# Mutations in a minibinder designed against a bacterial DNA alkylation repair enzyme

The target is a bacterial DNA alkylation repair enzyme, or possibly one domain of it. The binder is a helical miniprotein of 79 residues.

Target sequence: MKRTGFVLMVQYVVHHKKAPDAKCLEFLQRIEEEASDQRNFVKKATNWCLRQIGKRNKHLHPIAIECAERIARQESSSAKWIAADALREFRSEGVLRRLFT

Starting binder sequence: MSKKEKLIRALEKLIRHMRAAPSLSENQRELLRIAEDALEAARNDPGVPVSELAAIVLAYIGFTPDREVAEEHRRILSQ

Predicted structure:
Amino acid sequence: MKRTGFVLMVQYVVHHKKAPDAKCLEFLQRIEEEASDQRNFVKKATNWCLRQIGKRNKHLHPIAIECAERIARQESSSAKWIAADALREFRSEGVLRRLFT
Amino acid sequence: MSKKEKLIRALEKLIRHMRAAPSLSENQRELLRIAEDALEAARNDPGVPVSELAAIVLAYIGFTPDREVAEEHRRILSQ
Repeated sequence: MKRTGFVLMVQYVVHHKKAPDAKCLEFLQRIEEEASDQRNFVKKATNWCLRQIGKRNKHLHPIAIECAERIARQESSSAKWIAADALREFRSEGVLRRLFT
Repeated sequence: MSKKEKLIRALEKLIRHMRAAPSLSENQRELLRIAEDALEAARNDPGVPVSELAAIVLAYIGFTPDREVAEEHRRILSQ
């Protein structure tokens, strides 16, 4: 499978509101695989993509949380930062109100 | 000029344009931060691949409201 840049995945997620959840599940798998990349722009791009997927709908939200929790258990400071930042947002009042009210 | 140098200049232009905008959406601010970090990485590390820089420029085209800026950057990507 050809490697797709995370910023392009975010563009896809943001602009294709009717894209199937299965595509986002593929992106979550890629995020988990690349969470240990320490380069700041990669780390920020993986975090941004994860946050967009977990805010997309009620179905993806708990799946993205579980993905972030697995990433948090990796032995990488970049992975731990990516997950902590994403989990903070997924659990925020604003996201919960948008998705569940 | 090399493809990498052209992309670095494209990133510099996009960053200046975004910084000069009166307001940015949340997604535009995220991309700006990523673009700034990528530019710094590209200046300090010759191993940063051209493909990673091109992906940022391409994504930026999709988030920019300025049609002329988008057209200019599409031309750079096609070179």

The site is a mostly helical surface where the target's aromatic F41 and W48 and aliphatic V7, L8 and V14 lie alongside its positively charged R39, K44 and R51. The starting binder meets it with helices 2 and 3.

Nothing here is tested at the bench: all structures and effects on binding come from a model. Each mutant is built on and compared with the reference, the best design so far, which is initially the starting binder. Mutated positions always belong to the binder.

## L to M at position 31, A to L at 38, A to V at 55

This triple mutant is predicted to weaken binding and is set aside. M31 keeps the leucine's contact with target W48 and adds V7, L38 stays on target F41, and V55 reaches target T4 as well as L8. The binder's E52 backbone gains a hydrogen bond to T4, while its F63 leaves target H15. Extra contacts thus need not mean a better fit, though no single mutation can be blamed.

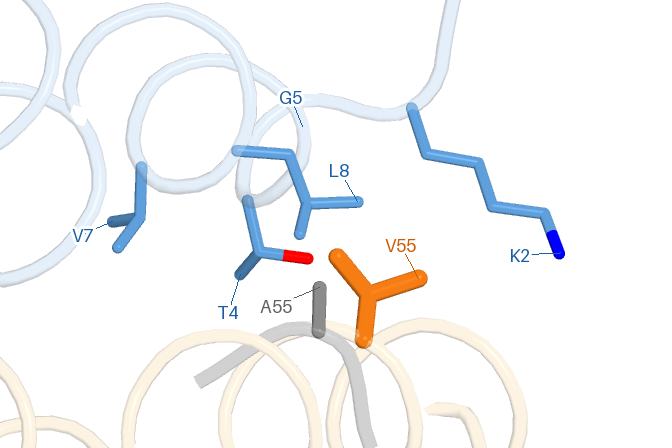
A to V at position 55 near target T4, V7 and L8, with the old side chain gray, the new one orange and target residues blue. Dashes in these pictures mark polar contacts in a single prediction; a bond that most other predictions lack is treated as absent in the text.

## A to I at position 41

Isoleucine here comes out behind in the prediction. Like the alanine in helix 2, it packs against target F41, and it finds no new partner. A branched side chain may be awkward where a methyl group already reaches the ring.

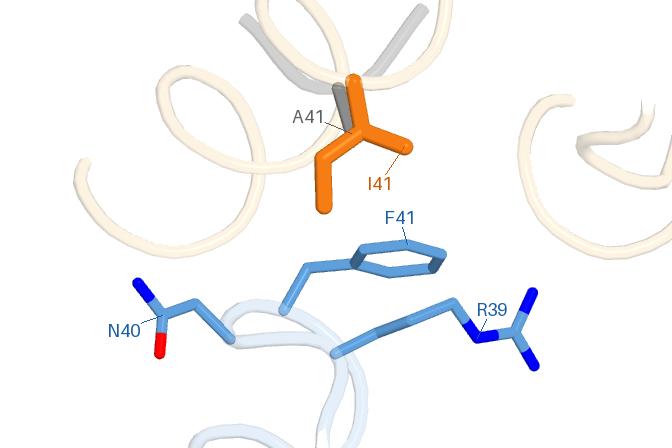
A to I at position 41, beside target R39, N40 and F41.

## A to V at position 10

The mutation is a predicted gain, and the mutant becomes the reference. Position 10 lies in helix 1 and makes no steady contact with the target as either residue. Better packing within the binder is possible, but the interface offers no explanation.

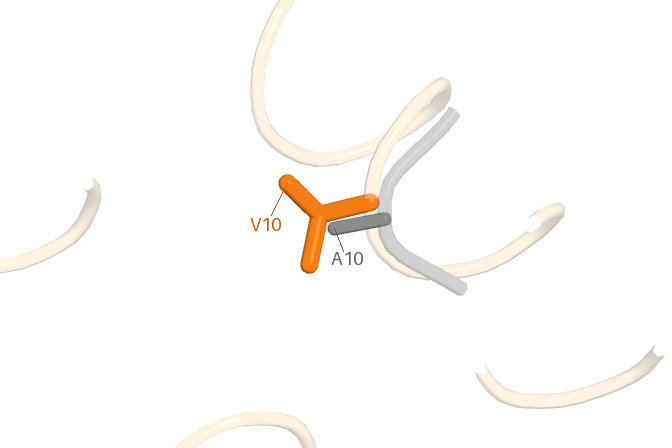
A to V at position 10, with no target residue close enough to draw.

## I to V at position 56

This mutant ranks worse, so I56 stays. The isoleucine, in helix 3, only grazes target V7 and F41, whereas valine packs on target F6. Elsewhere, binder I34 loses target V7, A55 loses L8, and F63 loses Q11. Removing a methyl group seems to alter how both helices settle on the site.

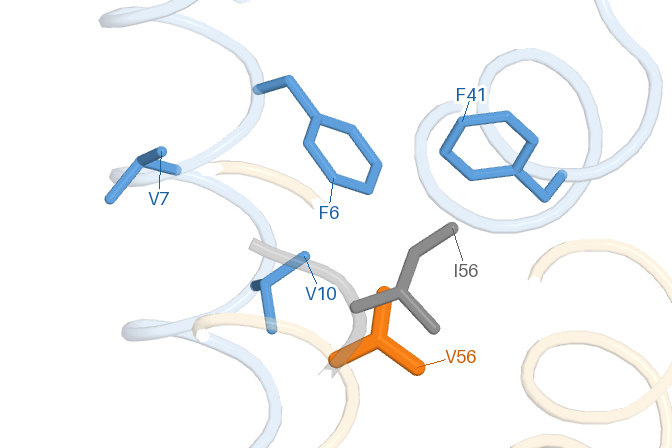
I to V at position 56, among target F6, V7, V10 and F41.

## E to I at position 30, A to F at 41, F to Y at 63

Together these mutations bring a large predicted loss, and the model cannot place the binder reliably. In the reference, binder E30 lies on target W48 and forms a salt bridge with R51, which isoleucine cannot do. The mutant also puts a ring where alanine meets target F41, and adds a hydroxyl to the phenylalanine that contacts target Q11, V14, H15 and W48. Any of these could contribute.

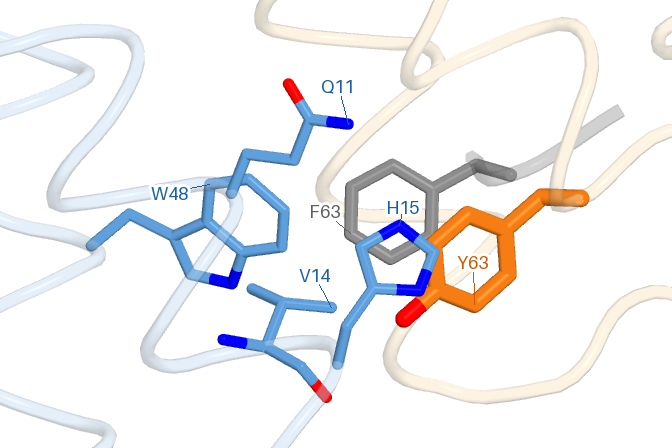
F to Y at position 63, near target Q11, V14, H15 and W48.

## I to A at position 34

By the model, this mutant is far less likely to bind, and its position on the target is uncertain. I34 extends from helix 2 to target V7, K44, A45 and W48. Alanine probably leaves this largely nonpolar hollow unfilled, suggesting that the isoleucine anchors the interface.

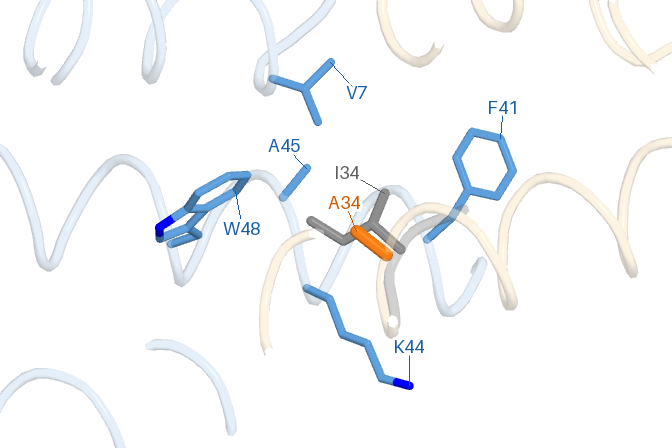
I to A at position 34, overlaid on the earlier pose with target V7, F41, K44, A45 and W48.

## H to Y at position 73

Tyrosine comes out ahead in the prediction and joins V10 in the reference. Neither residue at this helix 4 position touches the target consistently, so any benefit is presumably indirect.

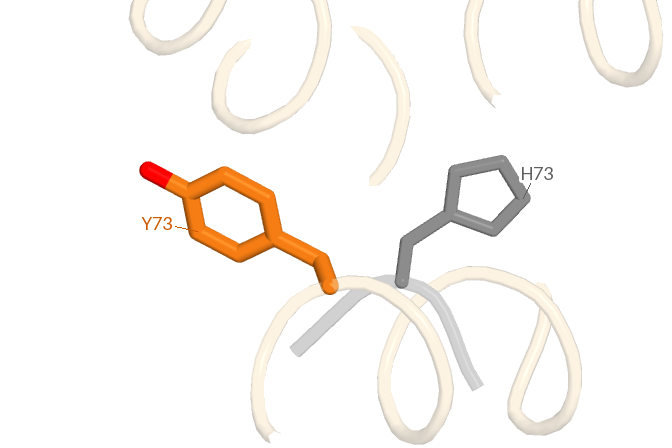
H to Y at position 73, with the old binder overlaid on the new pose and no target residue near enough to show.

## L to V at position 31, D to E at 37, A to V at 38

The combination ranks much worse and yields no dependable complex. In the reference, binder L31 touches target W48, A38 touches F41, and D37 lies against N40, F41 and K44, forming a salt bridge with the lysine. Glutamate keeps the charge but lengthens its reach, and valine favors helices less than leucine or alanine does. These possible costs cannot be separated.

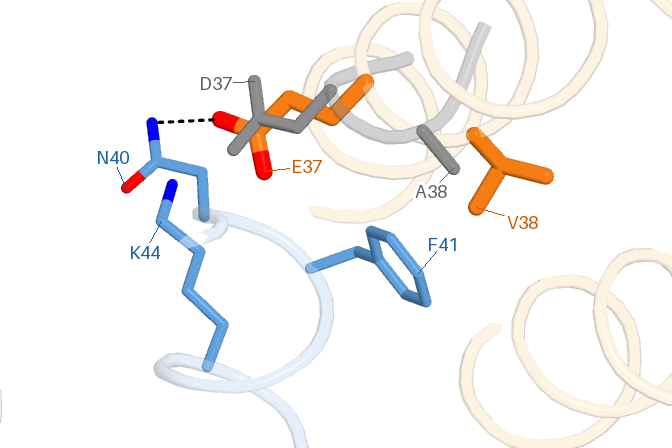
D to E at position 37 and A to V at 38, beside target N40, F41 and K44.

## N to V at position 27, A to F at 41, A to S at 55

These mutations are predicted to weaken binding sharply, with no trustworthy placement of the binder. Valine cannot make the side-chain hydrogen bonds that binder N27 offers target W48 and Q52, and serine adds polarity where A55 meets target L8. Phenylalanine at binder position 41 again appears in a heavy loss, consistent with limited room, though it is not isolated.

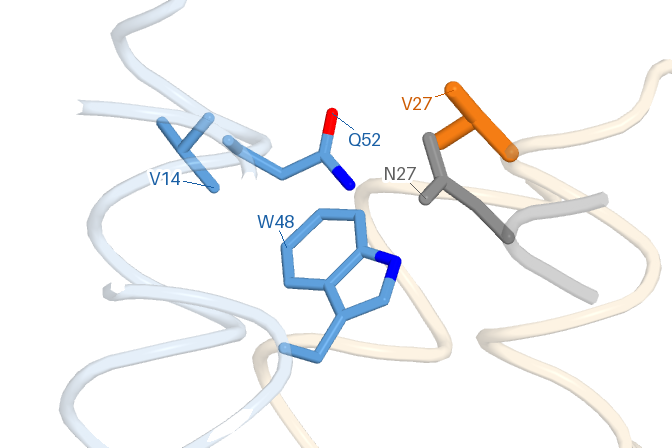
N to V at position 27, near target V14, W48 and Q52.

## H to R at position 17, G to A at 62, L to I at 77

This mutant ranks better, and all three mutations carry forward. Positions 17, in helix 1, and 77, in helix 4, have no steady target contact before or after. In helix 3, G62 brushes target Q11 and H15, and its replacement brushes V14.

The binder also shifts on the site. Its I34 trades target V7 for F6, and its E52 gains a hydrogen bond to T4 and packing on F6. Binder L31 leaves target W48, and A55 leaves L8 and now rests on V7 and V10. Alanine may steady the helix better than glycine, but the gain belongs to the set.

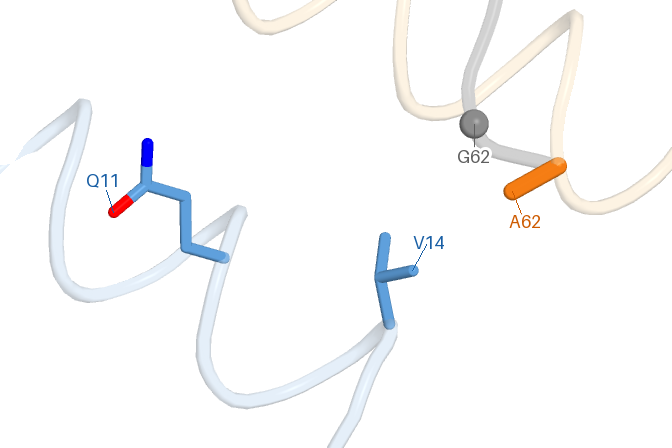
G to A at position 62, near target Q11 and V14.

## E to Q at position 30, V to F at 48, E to D at 52

The result is a large predicted loss. Q30 stays on target W48 but replaces the salt bridge to R51 with a hydrogen bond. Binder position 48, in a loop, goes from skimming target F41 to packing on it. D52 keeps only target F41, giving up T4, F6 and the salt bridge with R39.

The binder moves, and its L58, A59 and A62 gain target L8, V7 and Q11, respectively, while its I34 loses F6, A41 loses F41, and A55 loses V7. The new packing apparently cannot offset these losses and the missing charge pairs.

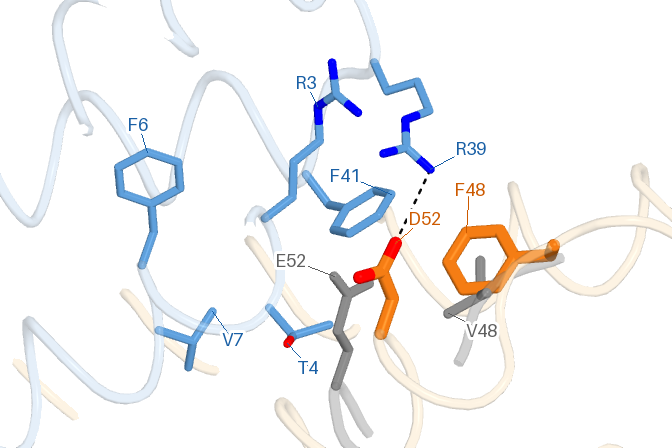
E to D at position 52 and V to F at 48, near target T4, F6, R39 and F41.

## I to Y at position 34

Tyrosine falls far behind in the prediction, and the binding arrangement is unresolved. Binder I34 now sits among target F6, K44, A45 and W48. A long, rigid ring with a polar tip probably fits poorly there. Given the alanine result, the hollow appears selective for size and shape.

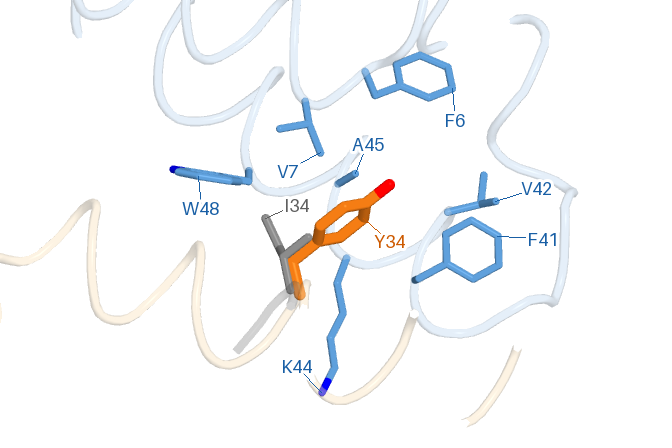
I to Y at position 34, among target F6, F41, K44, A45 and W48.

## E to L at position 30, A to G at 55, A to K at 59

This mutant is much less likely to bind, by the model, which settles on no reliable complex. Leucine removes the charge that pairs with target R51, and glycine removes the methyl group resting on target V7 and V10. Lysine introduces a long, charged chain where alanine lightly touches target V10 and V14. Each is a plausible contributor.

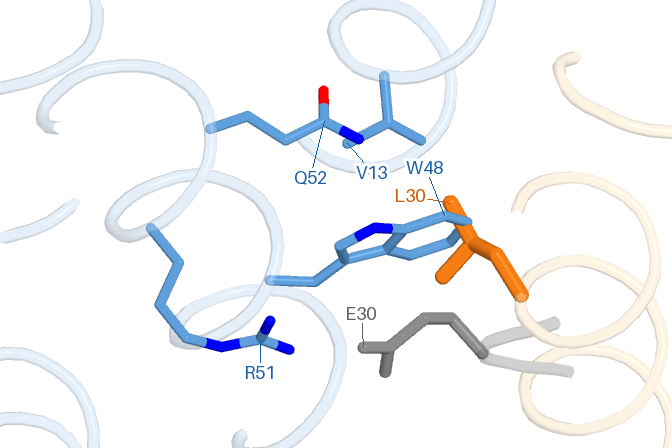
E to L at position 30, overlaid on the earlier pose with target V13, W48, R51 and Q52.

## A to R at position 38

Arginine is predicted to weaken binding greatly and leaves the binder's placement in doubt. A38 packs from helix 2 against target F41. Crowding is a likely cause, in keeping with the losses of the mutants carrying leucine or valine here. Positive charge near target R39 may add to the cost.

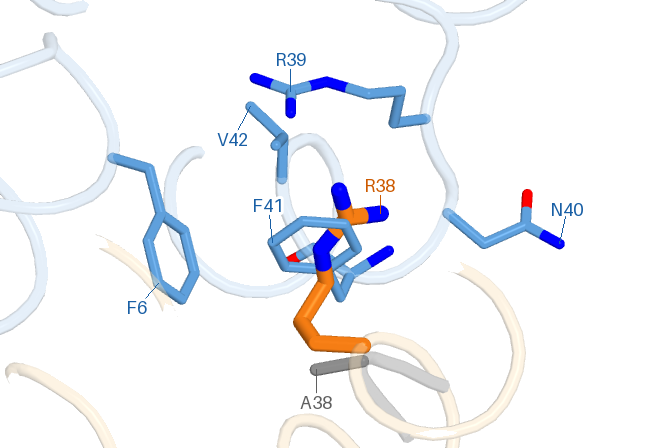
A to R at position 38, overlaid on the earlier pose with target F6, R39, N40 and F41.

## E to D at position 30, S to R at 51, E to Y at 52

These mutations rank worse together. D30 retains the packing on target W48 and the salt bridge with R51, and adds a hydrogen bond to W48. Binder N27 and L31 also gain a hydrogen bond and packing, respectively, with that tryptophan. The new arginine only grazes target T4 and V7, much as serine grazes V7. Y52 packs on target F6, V7 and F41 but loses the bonds to T4 and R39, which may outweigh the additions.

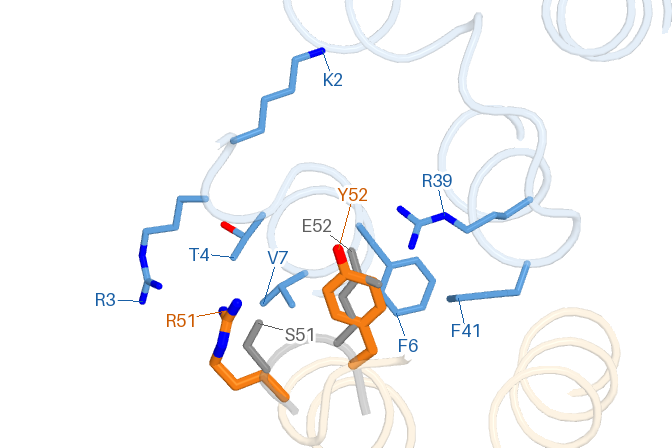
E to Y at position 52 and S to R at 51, near target T4, F6, V7, R39 and F41.

## I to R at position 34

The predicted loss is large, and no credible pose emerges. Arginine would bring positive charge into the space bounded by target F6, A45, W48 and the like-charged K44. As with alanine and tyrosine, the likely problem is that it cannot reproduce the compact, nonpolar fit of isoleucine.

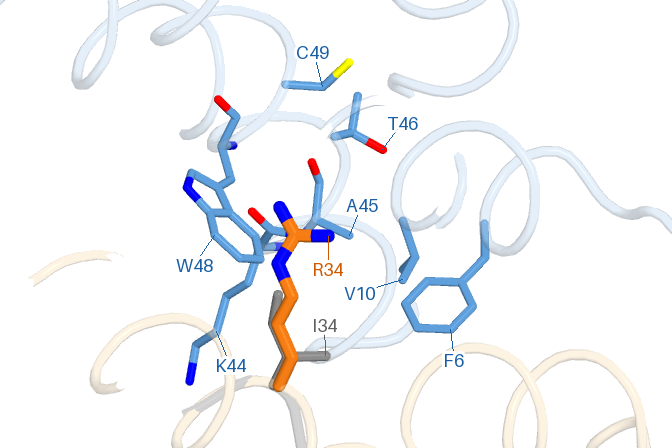
I to R at position 34, overlaid on the earlier pose with target F6, K44, A45 and W48.

## E to V at position 52

Valine comes out behind in the prediction. It still packs on target F6 and F41, but the hydrogen bond to T4 and the salt bridge with R39 disappear. Aspartate and tyrosine lose the same bonds, so this helix 3 position appears to need both the charge and the length of glutamate.

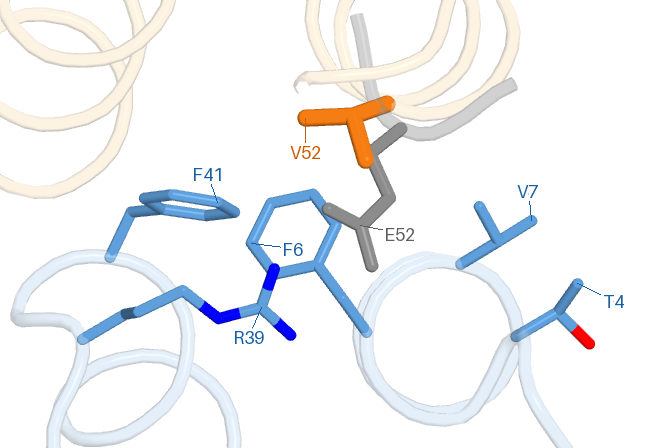
E to V at position 52, near target T4, F6, R39 and F41.

## A to L at position 55

This mutant ranks far worse. Leucine keeps the alanine's contacts with target V7 and V10 and adds F6, but binder E52 loses both its hydrogen bond and its packing with target T4. The larger side chain may wedge the start of helix 3 away from the target.

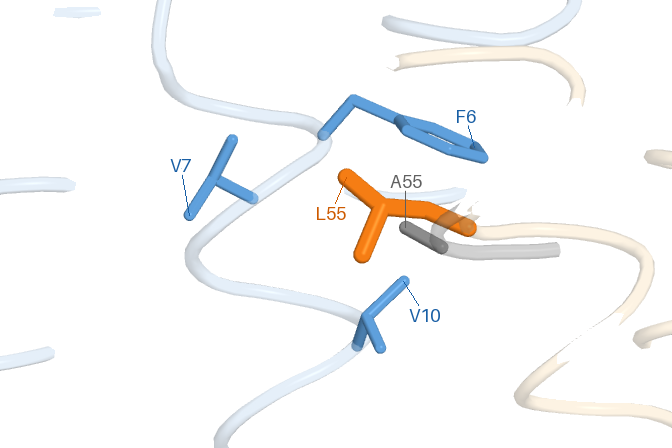
A to L at position 55, against target F6, V7 and V10.

## N to M at position 27

Predicted binding is essentially unchanged, and the reference keeps N27. At this stage the asparagine, in helix 2, simply packs on target W48. Methionine does likewise and also reaches target V13, with no evident benefit.

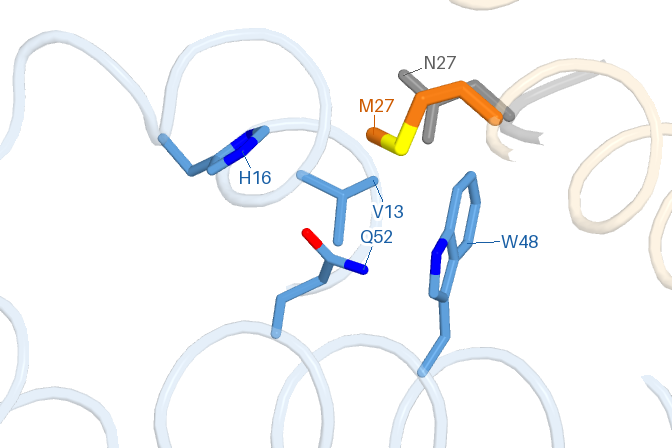
N to M at position 27, near target V13, H16, W48 and Q52.

## What the target wants from a binder

The best design combines A to V at position 10, H to R at 17, G to A at 62, H to Y at 73 and L to I at 77. It ranks far better than the starting binder, and its interface is predicted with confidence.

Final binder sequence: MSKKEKLIRVLEKLIRRMRAAPSLSENQRELLRIAEDALEAARNDPGVPVSELAAIVLAYIAFTPDREVAEEYRRIISQ

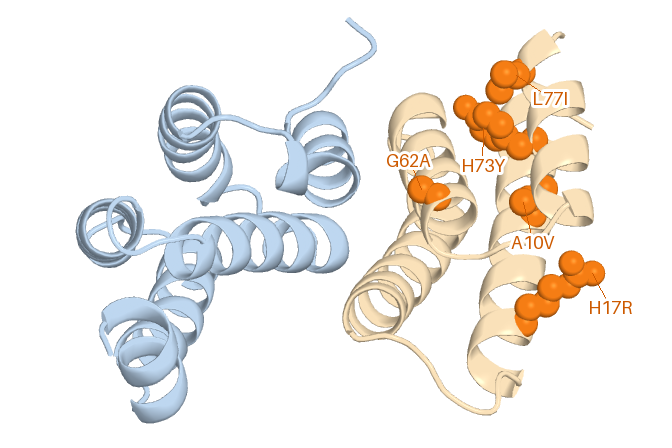
The final complex, with the target pale blue, the binder pale orange and side chains that differ from the start as orange spheres.

None of the retained mutations makes a steady target contact, so positions outside the interface are worth varying. Within it, the predictions favor the starting residues, above all a compact, branched hydrophobic side chain at binder position 34, where isoleucine fits among target F6, K44, A45 and W48.

They also favor acidic residues facing the target's positive charges: binder E52 with R39, D37 with K44, and E30 with R51. The evidence is clearest for E52, which also hydrogen bonds to target T4, since the other two change only in combinations.

Alanine is favored at binder positions 38 and 41, against target F41, and at 55, against target V7 and V10. Binder I56 on target F6 and F63 on V14 and W48 complete the nonpolar packing, while position 27 accepts asparagine or methionine.

The predictions argue against shrinking, enlarging or charging the anchor at 34, adding bulk at the close-packed alanines, and trading salt bridges for extra packing.